Designing an antibody Fv against the SH2 domain of Ras and Rab interactor 2

The target is the SH2 domain of human Ras and Rab interactor 2, and the binder is an antibody Fv made of VH and VL chains.

Target sequence: WLQLSLSEEEAAEVLQAQPPGIFLVHKSTKMQKKVLSLRLPCEFGAPLKEFAIKESTYTFSLEGSGISFADLFRLIAFYCISRDVLPFTLKLPY

Starting design: VH: QVQLQESGPGLVKPSQTLSLTCSFSGFSLSRSWAIEGWIRQPSGKGLEWLAHIYSDDDAYYNPSLKSRLTISKDTSKNQVSLKITSVTAADTAVYFCAHGDHIRDYFDYWGQGTLVTVSS VL: DIQMTQSTSSLSASVGDRVTITCRASQSISKQLNWYQQKPGKAVKLLIYYASKLESGVPSRFSGSGSGTDYTLTISSLQQEDFATYFCQQTYYYPWTFGQGTKLEIK

The two are predicted to dock like this:
Amino acid sequence: WLQLSLSEEEAAEVLQAQPPGIFLVHKSTKMQKKVLSLRLPCEFGAPLKEFAIKESTYTFSLEGSGISFADLFRLIAFYCISRDVLPFTLKLPY
Amino acid sequence: QVQLQESGPGLVKPSQTLSLTCSFSGFSLSRSWAIEGWIRQPSGKGLEWLAHIYSDDDAYYNPSLKSRLTISKDTSKNQVSLKITSVTAADTAVYFCAHGDHIRDYFDYWGQGTLVTVSS
Amino acid sequence: DIQMTQSTSSLSASVGDRVTITCRASQSISKQLNWYQQKPGKAVKLLIYYASKLESGVPSRFSGSGSGTDYTLTISSLQQEDFATYFCQQTYYYPWTFGQGTKLEIK
Repeated sequence: WLQLSLSEEEAAEVLQAQPPGIFLVHKSTKMQKKVLSLRLPCEFGAPLKEFAIKESTYTFSLEGSGISFADLFRLIAFYCISRDVLPFTLKLPY
Repeated sequence: QVQLQESGPGLVKPSQTLSLTCSFSGFSLSRSWAIEGWIRQPSGKGLEWLAHIYSDDDAYYNPSLKSRLTISKDTSKNQVSLKITSVTAADTAVYFCAHGDHIRDYFDYWGQGTLVTVSS
Repeated sequence: DIQMTQSTSSLSASVGDRVTITCRASQSISKQLNWYQQKPGKAVKLLIYYASKLESGVPSRFSGSGSGTDYTLTISSLQQEDFATYFCQQTYYYPWTFGQGTKLEIK
């Protein structure tokens, strides 16, 4: 799920081929930071939603959330079991 | 039905703090991806997004007014508030509160607006 | 900041006409664009989101299209209740910004 070498366009192409709930973490040239890109069900309109990943020296948090994590792996693990600001939990690939 | 009602002072003097409250009915403010926001419209002009706040109290502000703005939420009262410090005549506008969706990035319910005039 | 431009500030048309309102972004916004209707004395109403998706309860005569920087709102057969001001809004990048509005006047 961690794809820091993909362009924003390449990440979108990969995700559009995936079922809803699949995600990638990649770099966004738009935001100049890491984003979590989430494949959405058709009922949401847009096929993808990017959430900025806010980084400080020792913390990671998802856009719109007051919950902070020590690293990106812990952030992802949390959102696999809890929605918080997401419409549903993240799905890890098999 | 979902309804939003703005409440404000109507008239504020320059350099004072403008305080606005939005009261919600027909739903709870605790939905996980809901956003509550404030938008203003000066007379005869377009709409300007001011701020919005998430269910977890994380907030985003328009950078042009960021140091002057504070948005807050009181879930127990179903209210969202906005404060603007050090007001000037440029802050005269109709102020709208709105409810929306962070996933779809829109405001689907708006109040009717309240006029605030900044005048000596 | 992303500037949203509605080049026509006022537009006159007759009931039954097909009306097109345009909106141009200063950079690509990847269809992250909404259309709102504002009538005097009424709450602002969401019409279209994600450039082309019709909000629930909005009449099917409203449609949206566009991509990149150029977007349009179309009313296929204008009704008397469609007299209003229409705003586009981008949500691609903070701050979220609106167009200046297009006032639709019915002859």

The site on the target includes helical Glu43 and Phe44, strand residues Lys49, Phe51 and Lys54, and loops bearing Lys30, Leu40, Gly45 to Pro47, Glu63 to Ser65 and Asp84 to Pro87. Numbering is sequential along each chain and follows no antibody scheme.

All structures and binding outcomes here are computed rather than measured. Each trial makes one edit to the baseline, the best design so far, and is compared with it.

Trial 1. VH Ile103, in CDR-H3, rests against target Leu40, Phe44, Phe51 and Pro87. How does Ile103Leu change affinity?

Prediction: It probably lowers it, so the edit is dropped. Leucine keeps three of those partners but loses Leu40, and VH Arg104 loses its hydrogen bond to the target Glu43 backbone. Since the two side chains are equal in size, this hydrophobic patch seems sensitive to where they branch.

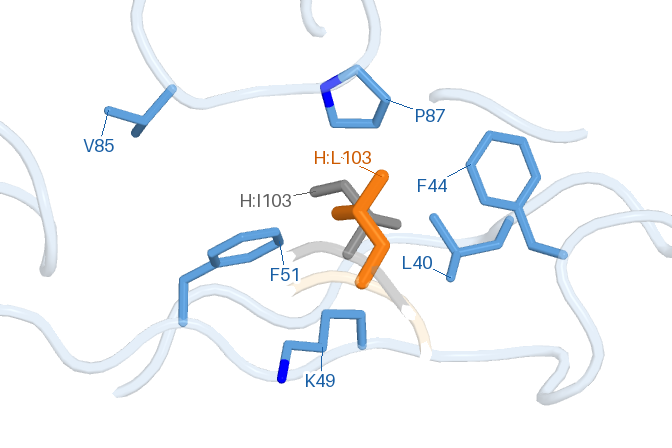
VH Ile103Leu with target Leu40, Phe44, Phe51 and Pro87, showing the old side chain in gray, the new in orange and target residues in blue. Throughout, dashed lines are the polar contacts of just the one model drawn; a bond that most other predictions lack is treated as absent in the text.

Trial 2. VL Tyr50, in CDR-L2, lies along target Gly45, Ala46 and Pro47. Would Tyr50His give a better binder?

Prediction: No, a far worse one is expected, and tyrosine stays. The complex cannot be modelled with confidence, so the new contacts are unknown. A smaller, more polar ring may cover this nonpolar loop poorly.

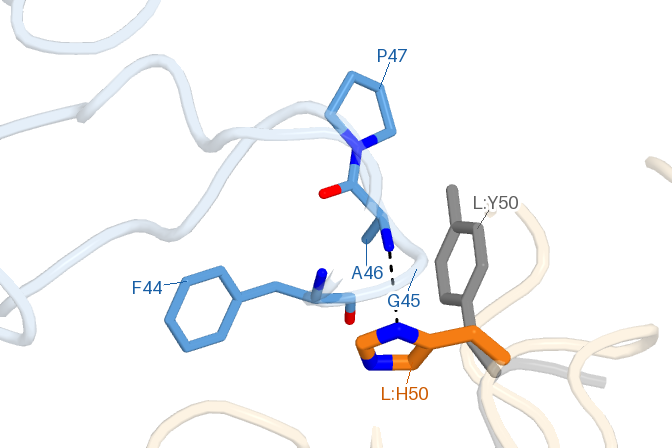
VL Tyr50His with target Phe44, Gly45, Ala46 and Pro47.

Trial 3. VL Tyr50Met puts a flexible side chain in place of the same ring on target Gly45 to Pro47. Is that a good or bad idea for binding?

Prediction: A bad idea, as computed binding drops sharply, and the edit is discarded. No reliable binding arrangement emerges. Methionine is hydrophobic, which suggests that the loop also needs the flat shape of tyrosine.

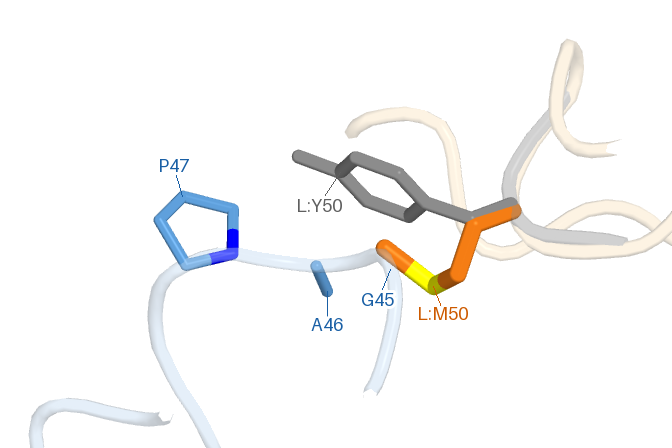
VL Tyr50Met, overlaid on the earlier design's pose, with target Gly45, Ala46 and Pro47.

Trial 4. VH Ile103Ala shortens the side chain that meets target Leu40, Phe44, Phe51 and Pro87. What happens to affinity?

Prediction: It probably falls a long way, and isoleucine is retained. The Fv's placement becomes uncertain. A lone methyl group is presumably too small to span these four nonpolar residues.

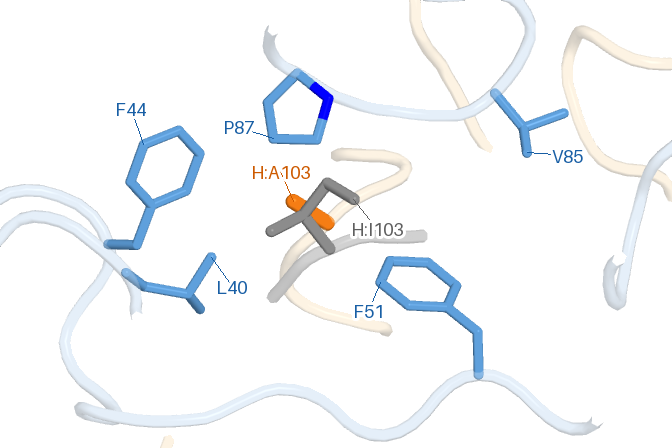
VH Ile103Ala, overlaid on the earlier design's pose, with target Leu40, Phe44, Phe51 and Pro87.

Trial 5. VH Tyr54, in CDR-H2, sits against target Gly64. Would Tyr54His improve on the baseline?

Prediction: No, it gives an equivalent binder in the model and is not adopted. Histidine touches target Glu63 as well as Gly64. Either ring seems able to lie against this loop, and the added contact brings no evident benefit.

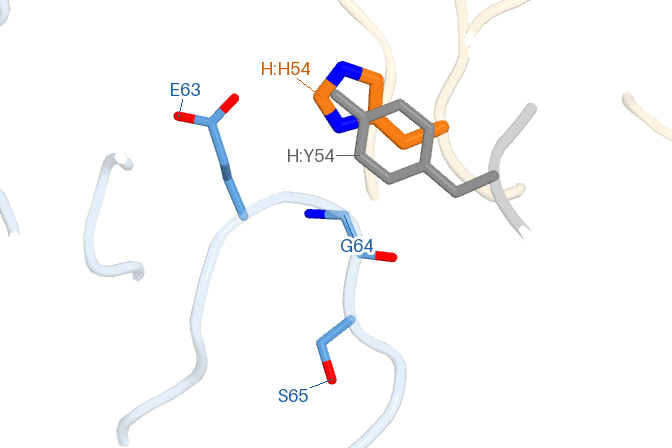
VH Tyr54His with target Glu63, Gly64 and Ser65.

Trial 6. VH Trp33, in CDR-H1, leans on target Pro87. Is Trp33Phe good or bad for binding?

Prediction: Neither, as modelled binding holds steady, and tryptophan stays. Phenylalanine only grazes target Val85. VH Ile103 also loses target Leu40, and VH Arg104 loses its hydrogen bond to target Glu43. Those same losses accompany a decline in trial 1, so they cannot by themselves explain the outcomes.

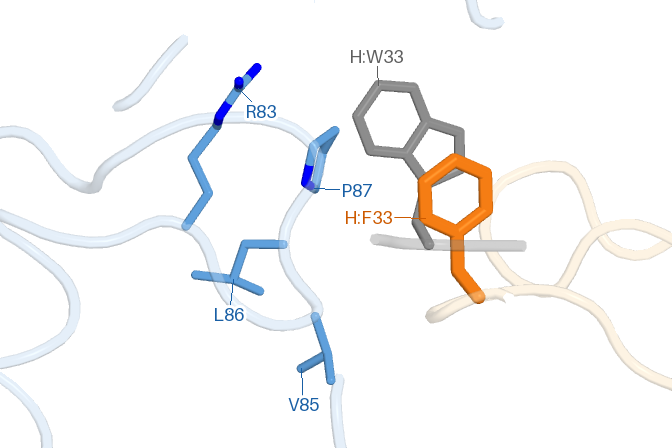
VH Trp33Phe with target Arg83, Val85, Leu86 and Pro87.

Trial 7. VH Ile103Thr changes the residue facing target Leu40, Phe44, Phe51 and Pro87 to another that branches at the beta carbon. How does affinity respond?

Prediction: It probably drops steeply, leaving the baseline as it is. There is no trustworthy model of the new contacts. Threonine is shorter and brings a hydroxyl to a nonpolar surface, so branching apparently cannot make up for lost size and hydrophobicity.

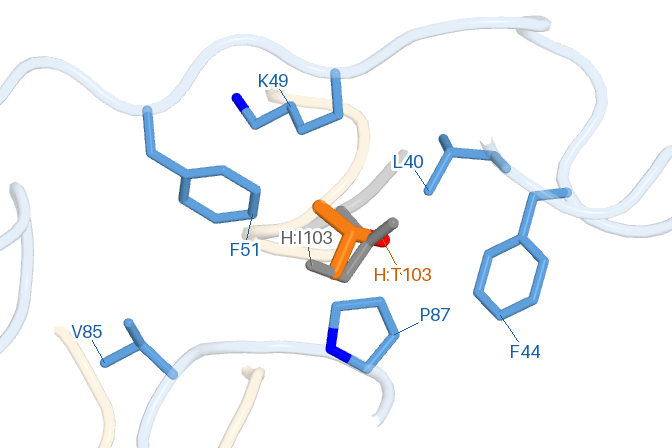
VH Ile103Thr with target Leu40, Phe44, Phe51 and Pro87.

Trial 8. VL Ser30, in CDR-L1, has no consistent contact with the target. Would Ser30Lys make a better binder?

Prediction: Yes, a better binder is expected, and the edit joins the baseline. Lysine finds no lasting partner either, so the contacts do not explain the gain. Longer-range attraction to an acidic residue such as target Glu9 is one possibility.

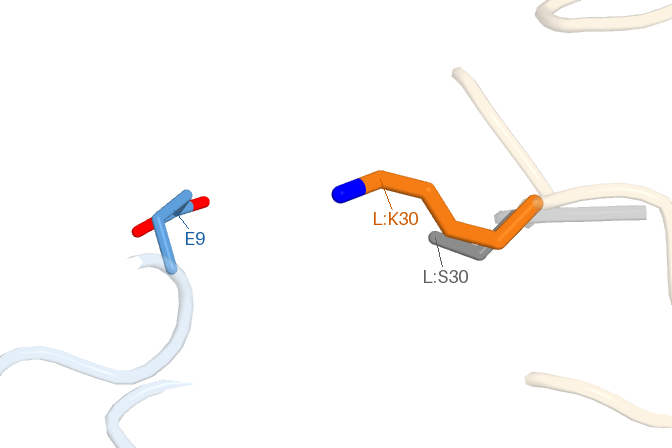
VL Ser30Lys with target Glu9.

Trial 9. VL Tyr94, in CDR-L3, just brushes target Glu63. Does Tyr94Phe help or hurt binding?

Prediction: Neither, since computed binding is about the same, and the edit is left out. Phenylalanine makes no regular target contact. VH His102 gains packing and a hydrogen bond with target Val85, while VH Ser32 loses its hydrogen bond to target Asp84. These shifts may offset each other, or the hydroxyl may simply matter little.

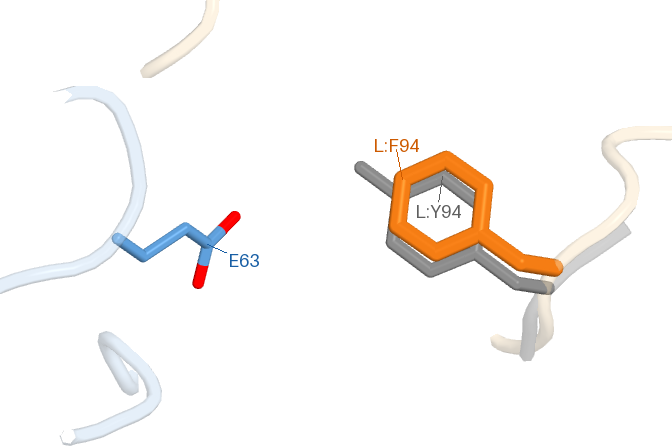
VL Tyr94Phe with target Glu63.

Trial 10. In the baseline, VH Asp56 of CDR-H2 touches target Ser65, hydrogen-bonds to the target Gly66 backbone and lies near the like charge of target Asp84. How does Asp56Asn change affinity?

Prediction: It probably lowers it, so aspartate remains. Asparagine keeps the Ser65 contact and removes the charge repulsion, but the bond to Gly66 disappears. A carboxylate is a strong hydrogen-bond acceptor, and that bond may be worth more than the repulsion costs.

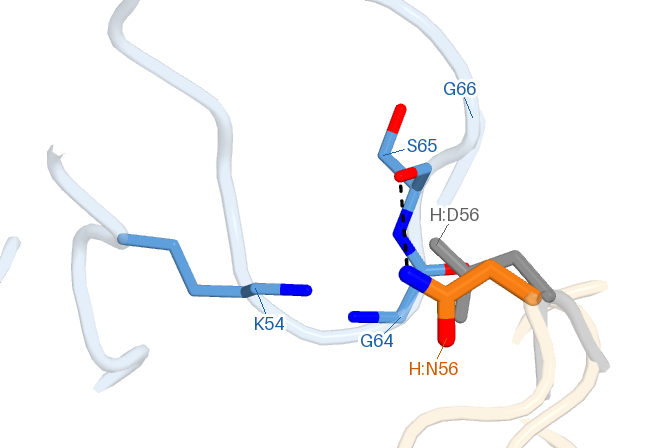
VH Asp56Asn, with the old binder overlaid on the new pose, beside target Lys54, Gly64, Ser65 and Gly66.

Trial 11. VL Tyr50Trp enlarges the aromatic side chain covering target Gly45, Ala46 and Pro47. Would this be a better binder than the baseline?

Prediction: No, it is computed to be much worse and is set aside. The Fv cannot be placed on the target with any certainty. Taken with histidine and methionine, this suggests that the loop suits tyrosine's particular size and shape, though its hydroxyl could also matter.

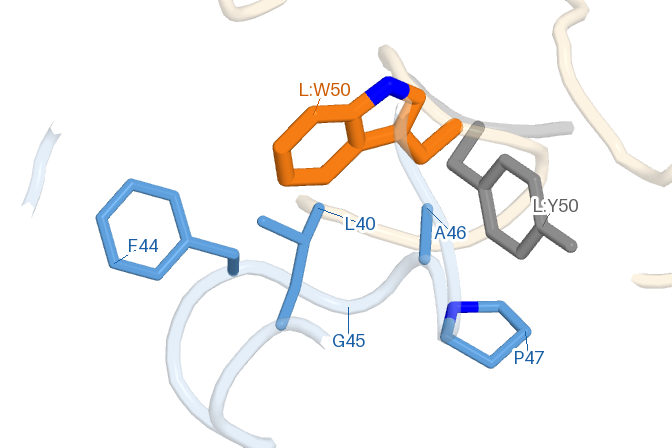
VL Tyr50Trp with target Leu40, Phe44, Gly45, Ala46 and Pro47.

Trial 12. VH Ser32, in CDR-H1, hydrogen-bonds to the backbone of target Asp84. Is Ser32Phe a good or bad idea?

Prediction: Neither, really, as expected binding stays level, and serine is kept. Phenylalanine trades the hydrogen bond for contact with target Arg83, and VH Trp33 picks up target Leu86. The new packing may roughly repay the lost bond.

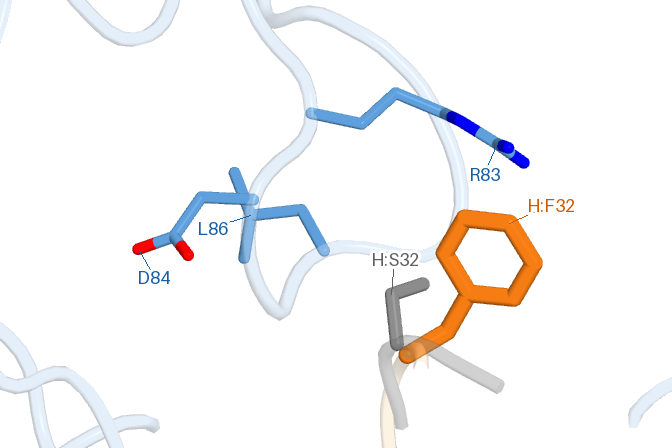
VH Ser32Phe with target Arg83, Asp84 and Leu86.

Trial 13. VH Arg104, in CDR-H3, lies against target Phe44 and hydrogen-bonds to the target Glu43 backbone. What does Arg104Tyr do to affinity?

Prediction: It probably reduces it greatly, and the edit is rejected. The modelled complex is too uncertain to read. Arginine can stretch along a ring while its charged tip reaches a backbone carbonyl, a combination that rigid, neutral tyrosine likely cannot reproduce.

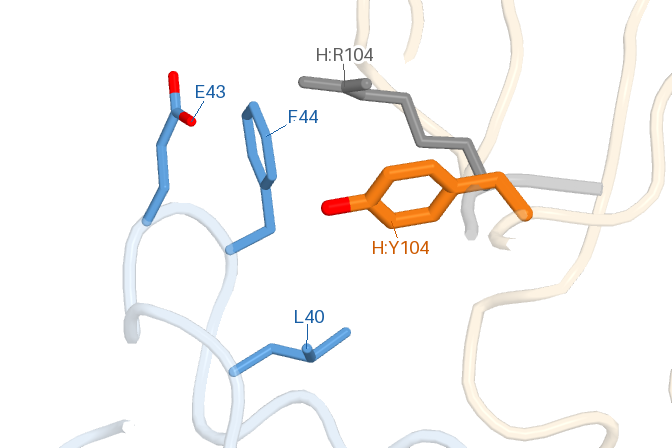
VH Arg104Tyr with target Leu40, Glu43 and Phe44.

Trial 14. VH Asp105, also in CDR-H3, forms a salt bridge with target Lys49. Would Asp105Tyr yield a better binder?

Prediction: No, a far weaker one is expected, so aspartate stays. No dependable pose is found. Tyrosine removes the negative charge that pairs with Lys49 and adds bulk, and either change could be responsible.

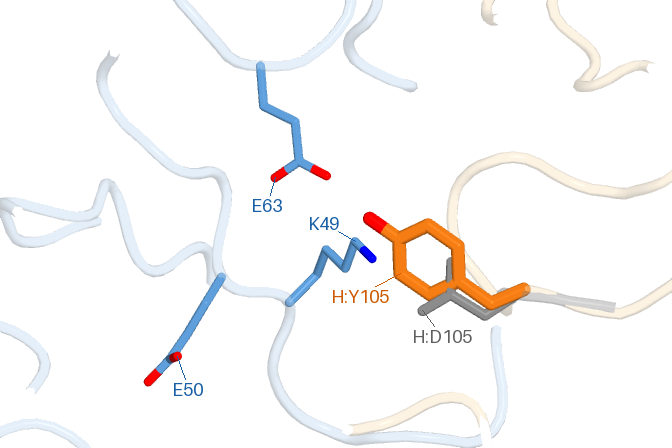
VH Asp105Tyr, overlaid on the earlier design's pose, with target Lys49, Glu50 and Glu63.

Trial 15. VH Ala34, in CDR-H1, makes no persistent target contact. Is Ala34Ser helpful or harmful?

Prediction: Neither, with modelled binding about unchanged, and the edit is not carried forward. Serine also stays clear of the target, although VH Trp33 gains packing against target Leu86 and VH Asp58 against target Lys54. A small change away from the contact surface seems easy to accommodate.

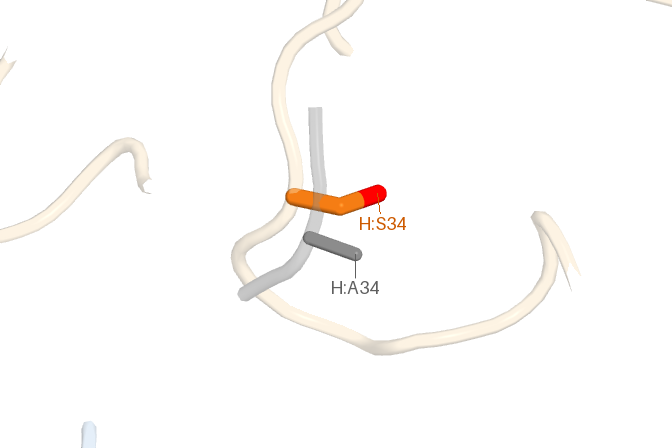
VH Ala34Ser, with no target residue close enough to draw.

Trial 16. VL Tyr93, in CDR-L3, rests on target Lys30. How does Tyr93Phe affect affinity?

Prediction: It probably leaves it unchanged, and the baseline keeps tyrosine. Phenylalanine meets the same lysine, suggesting that the ring supplies this contact and the hydroxyl adds little.

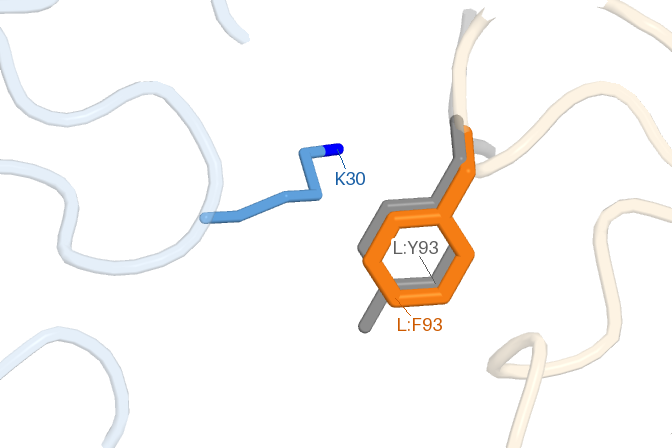
VL Tyr93Phe with target Lys30.

Trial 17. VH Tyr54Leu replaces the ring against target Gly64 with a branched aliphatic side chain. Would that give a better binder?

Prediction: Yes, computed binding improves, and the edit enters the baseline. Leucine contacts target Glu63 and Gly64. VH Asp58 gains packing against target Lys54 and Glu63, while VH Tyr60 gives up its packing on Glu63. Histidine also reaches Glu63 without benefit, so the gain may come from leucine's shape letting the rest of CDR-H2 settle against the target.

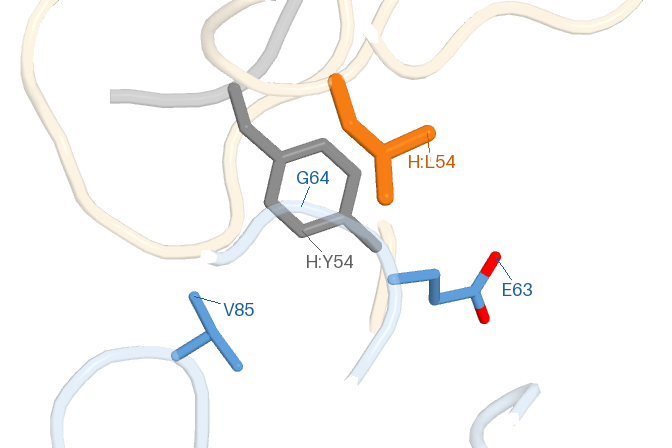
VH Tyr54Leu with target Glu63, Gly64 and Val85.

Trial 18. VH Asp105Trp puts an indole at the position paired with target Lys49. Is this a good or bad idea for binding?

Prediction: A bad idea, as expected binding falls sharply, and the baseline stands. The variant has no convincing bound arrangement. Aromatic rings can interact favorably with lysine, but here neither tryptophan nor tyrosine appears able to replace a compact salt bridge.

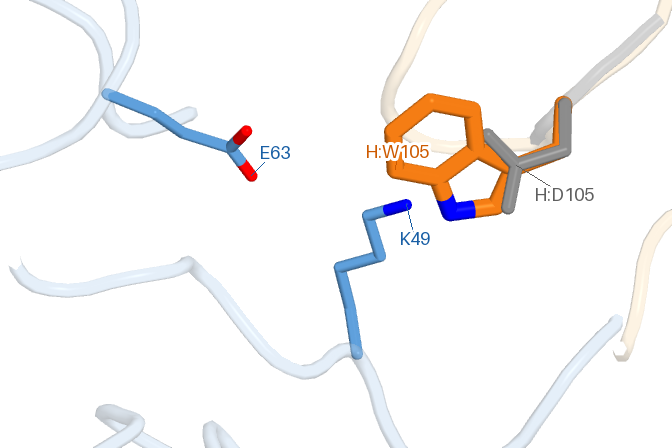
VH Asp105Trp, overlaid on the earlier design's pose, with target Lys49 and Glu63.

The best design overall carries VL Ser30Lys and VH Tyr54Leu. It is predicted to bind far better than the starting design, with moderate confidence in the modelled interface.

Final design: VH: QVQLQESGPGLVKPSQTLSLTCSFSGFSLSRSWAIEGWIRQPSGKGLEWLAHILSDDDAYYNPSLKSRLTISKDTSKNQVSLKITSVTAADTAVYFCAHGDHIRDYFDYWGQGTLVTVSS VL: DIQMTQSTSSLSASVGDRVTITCRASQSIKKQLNWYQQKPGKAVKLLIYYASKLESGVPSRFSGSGSGTDYTLTISSLQQEDFATYFCQQTYYYPWTFGQGTKLEIK

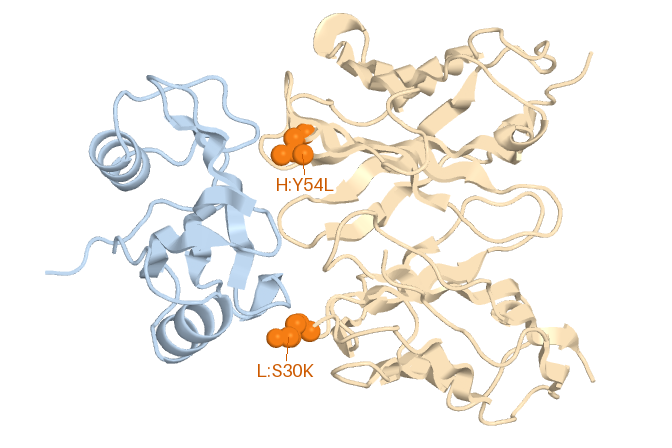
The whole final complex, with the target in pale blue, the binder in pale orange and the side chains from VL Ser30Lys and VH Tyr54Leu as orange spheres.

The predictions favor an interface anchored by CDR-H3 and VL Tyr50. Among the residues tried, they prefer isoleucine at VH 103 for the hydrophobic patch of target Leu40, Phe44, Phe51 and Pro87, arginine at VH 104 for target Glu43 and Phe44, and aspartate at VH 105 for target Lys49. At VL 50, they prefer tyrosine lying along target Gly45 to Pro47.

Around this core, they favor leucine at VH 54 beside target Glu63 and Gly64, and lysine at VL 30 despite its lack of a steady partner. Aspartate is preferred to asparagine at VH 56, although it is not among the final model's contacts. That model also pairs VH Asp58 with target Lys54, VH His102 with target Lys49 and Glu63, and VL Tyr92 with target Lys30, but no trial edits those positions. The edits at VH 32, 33 and 34 and VL 93 and 94 are tolerated without gain.

The predictions argue against shrinking, reshaping or adding polarity to VH Ile103, exchanging the charged VH Arg104 or Asp105 for aromatic residues, and replacing VL Tyr50, even with histidine or tryptophan.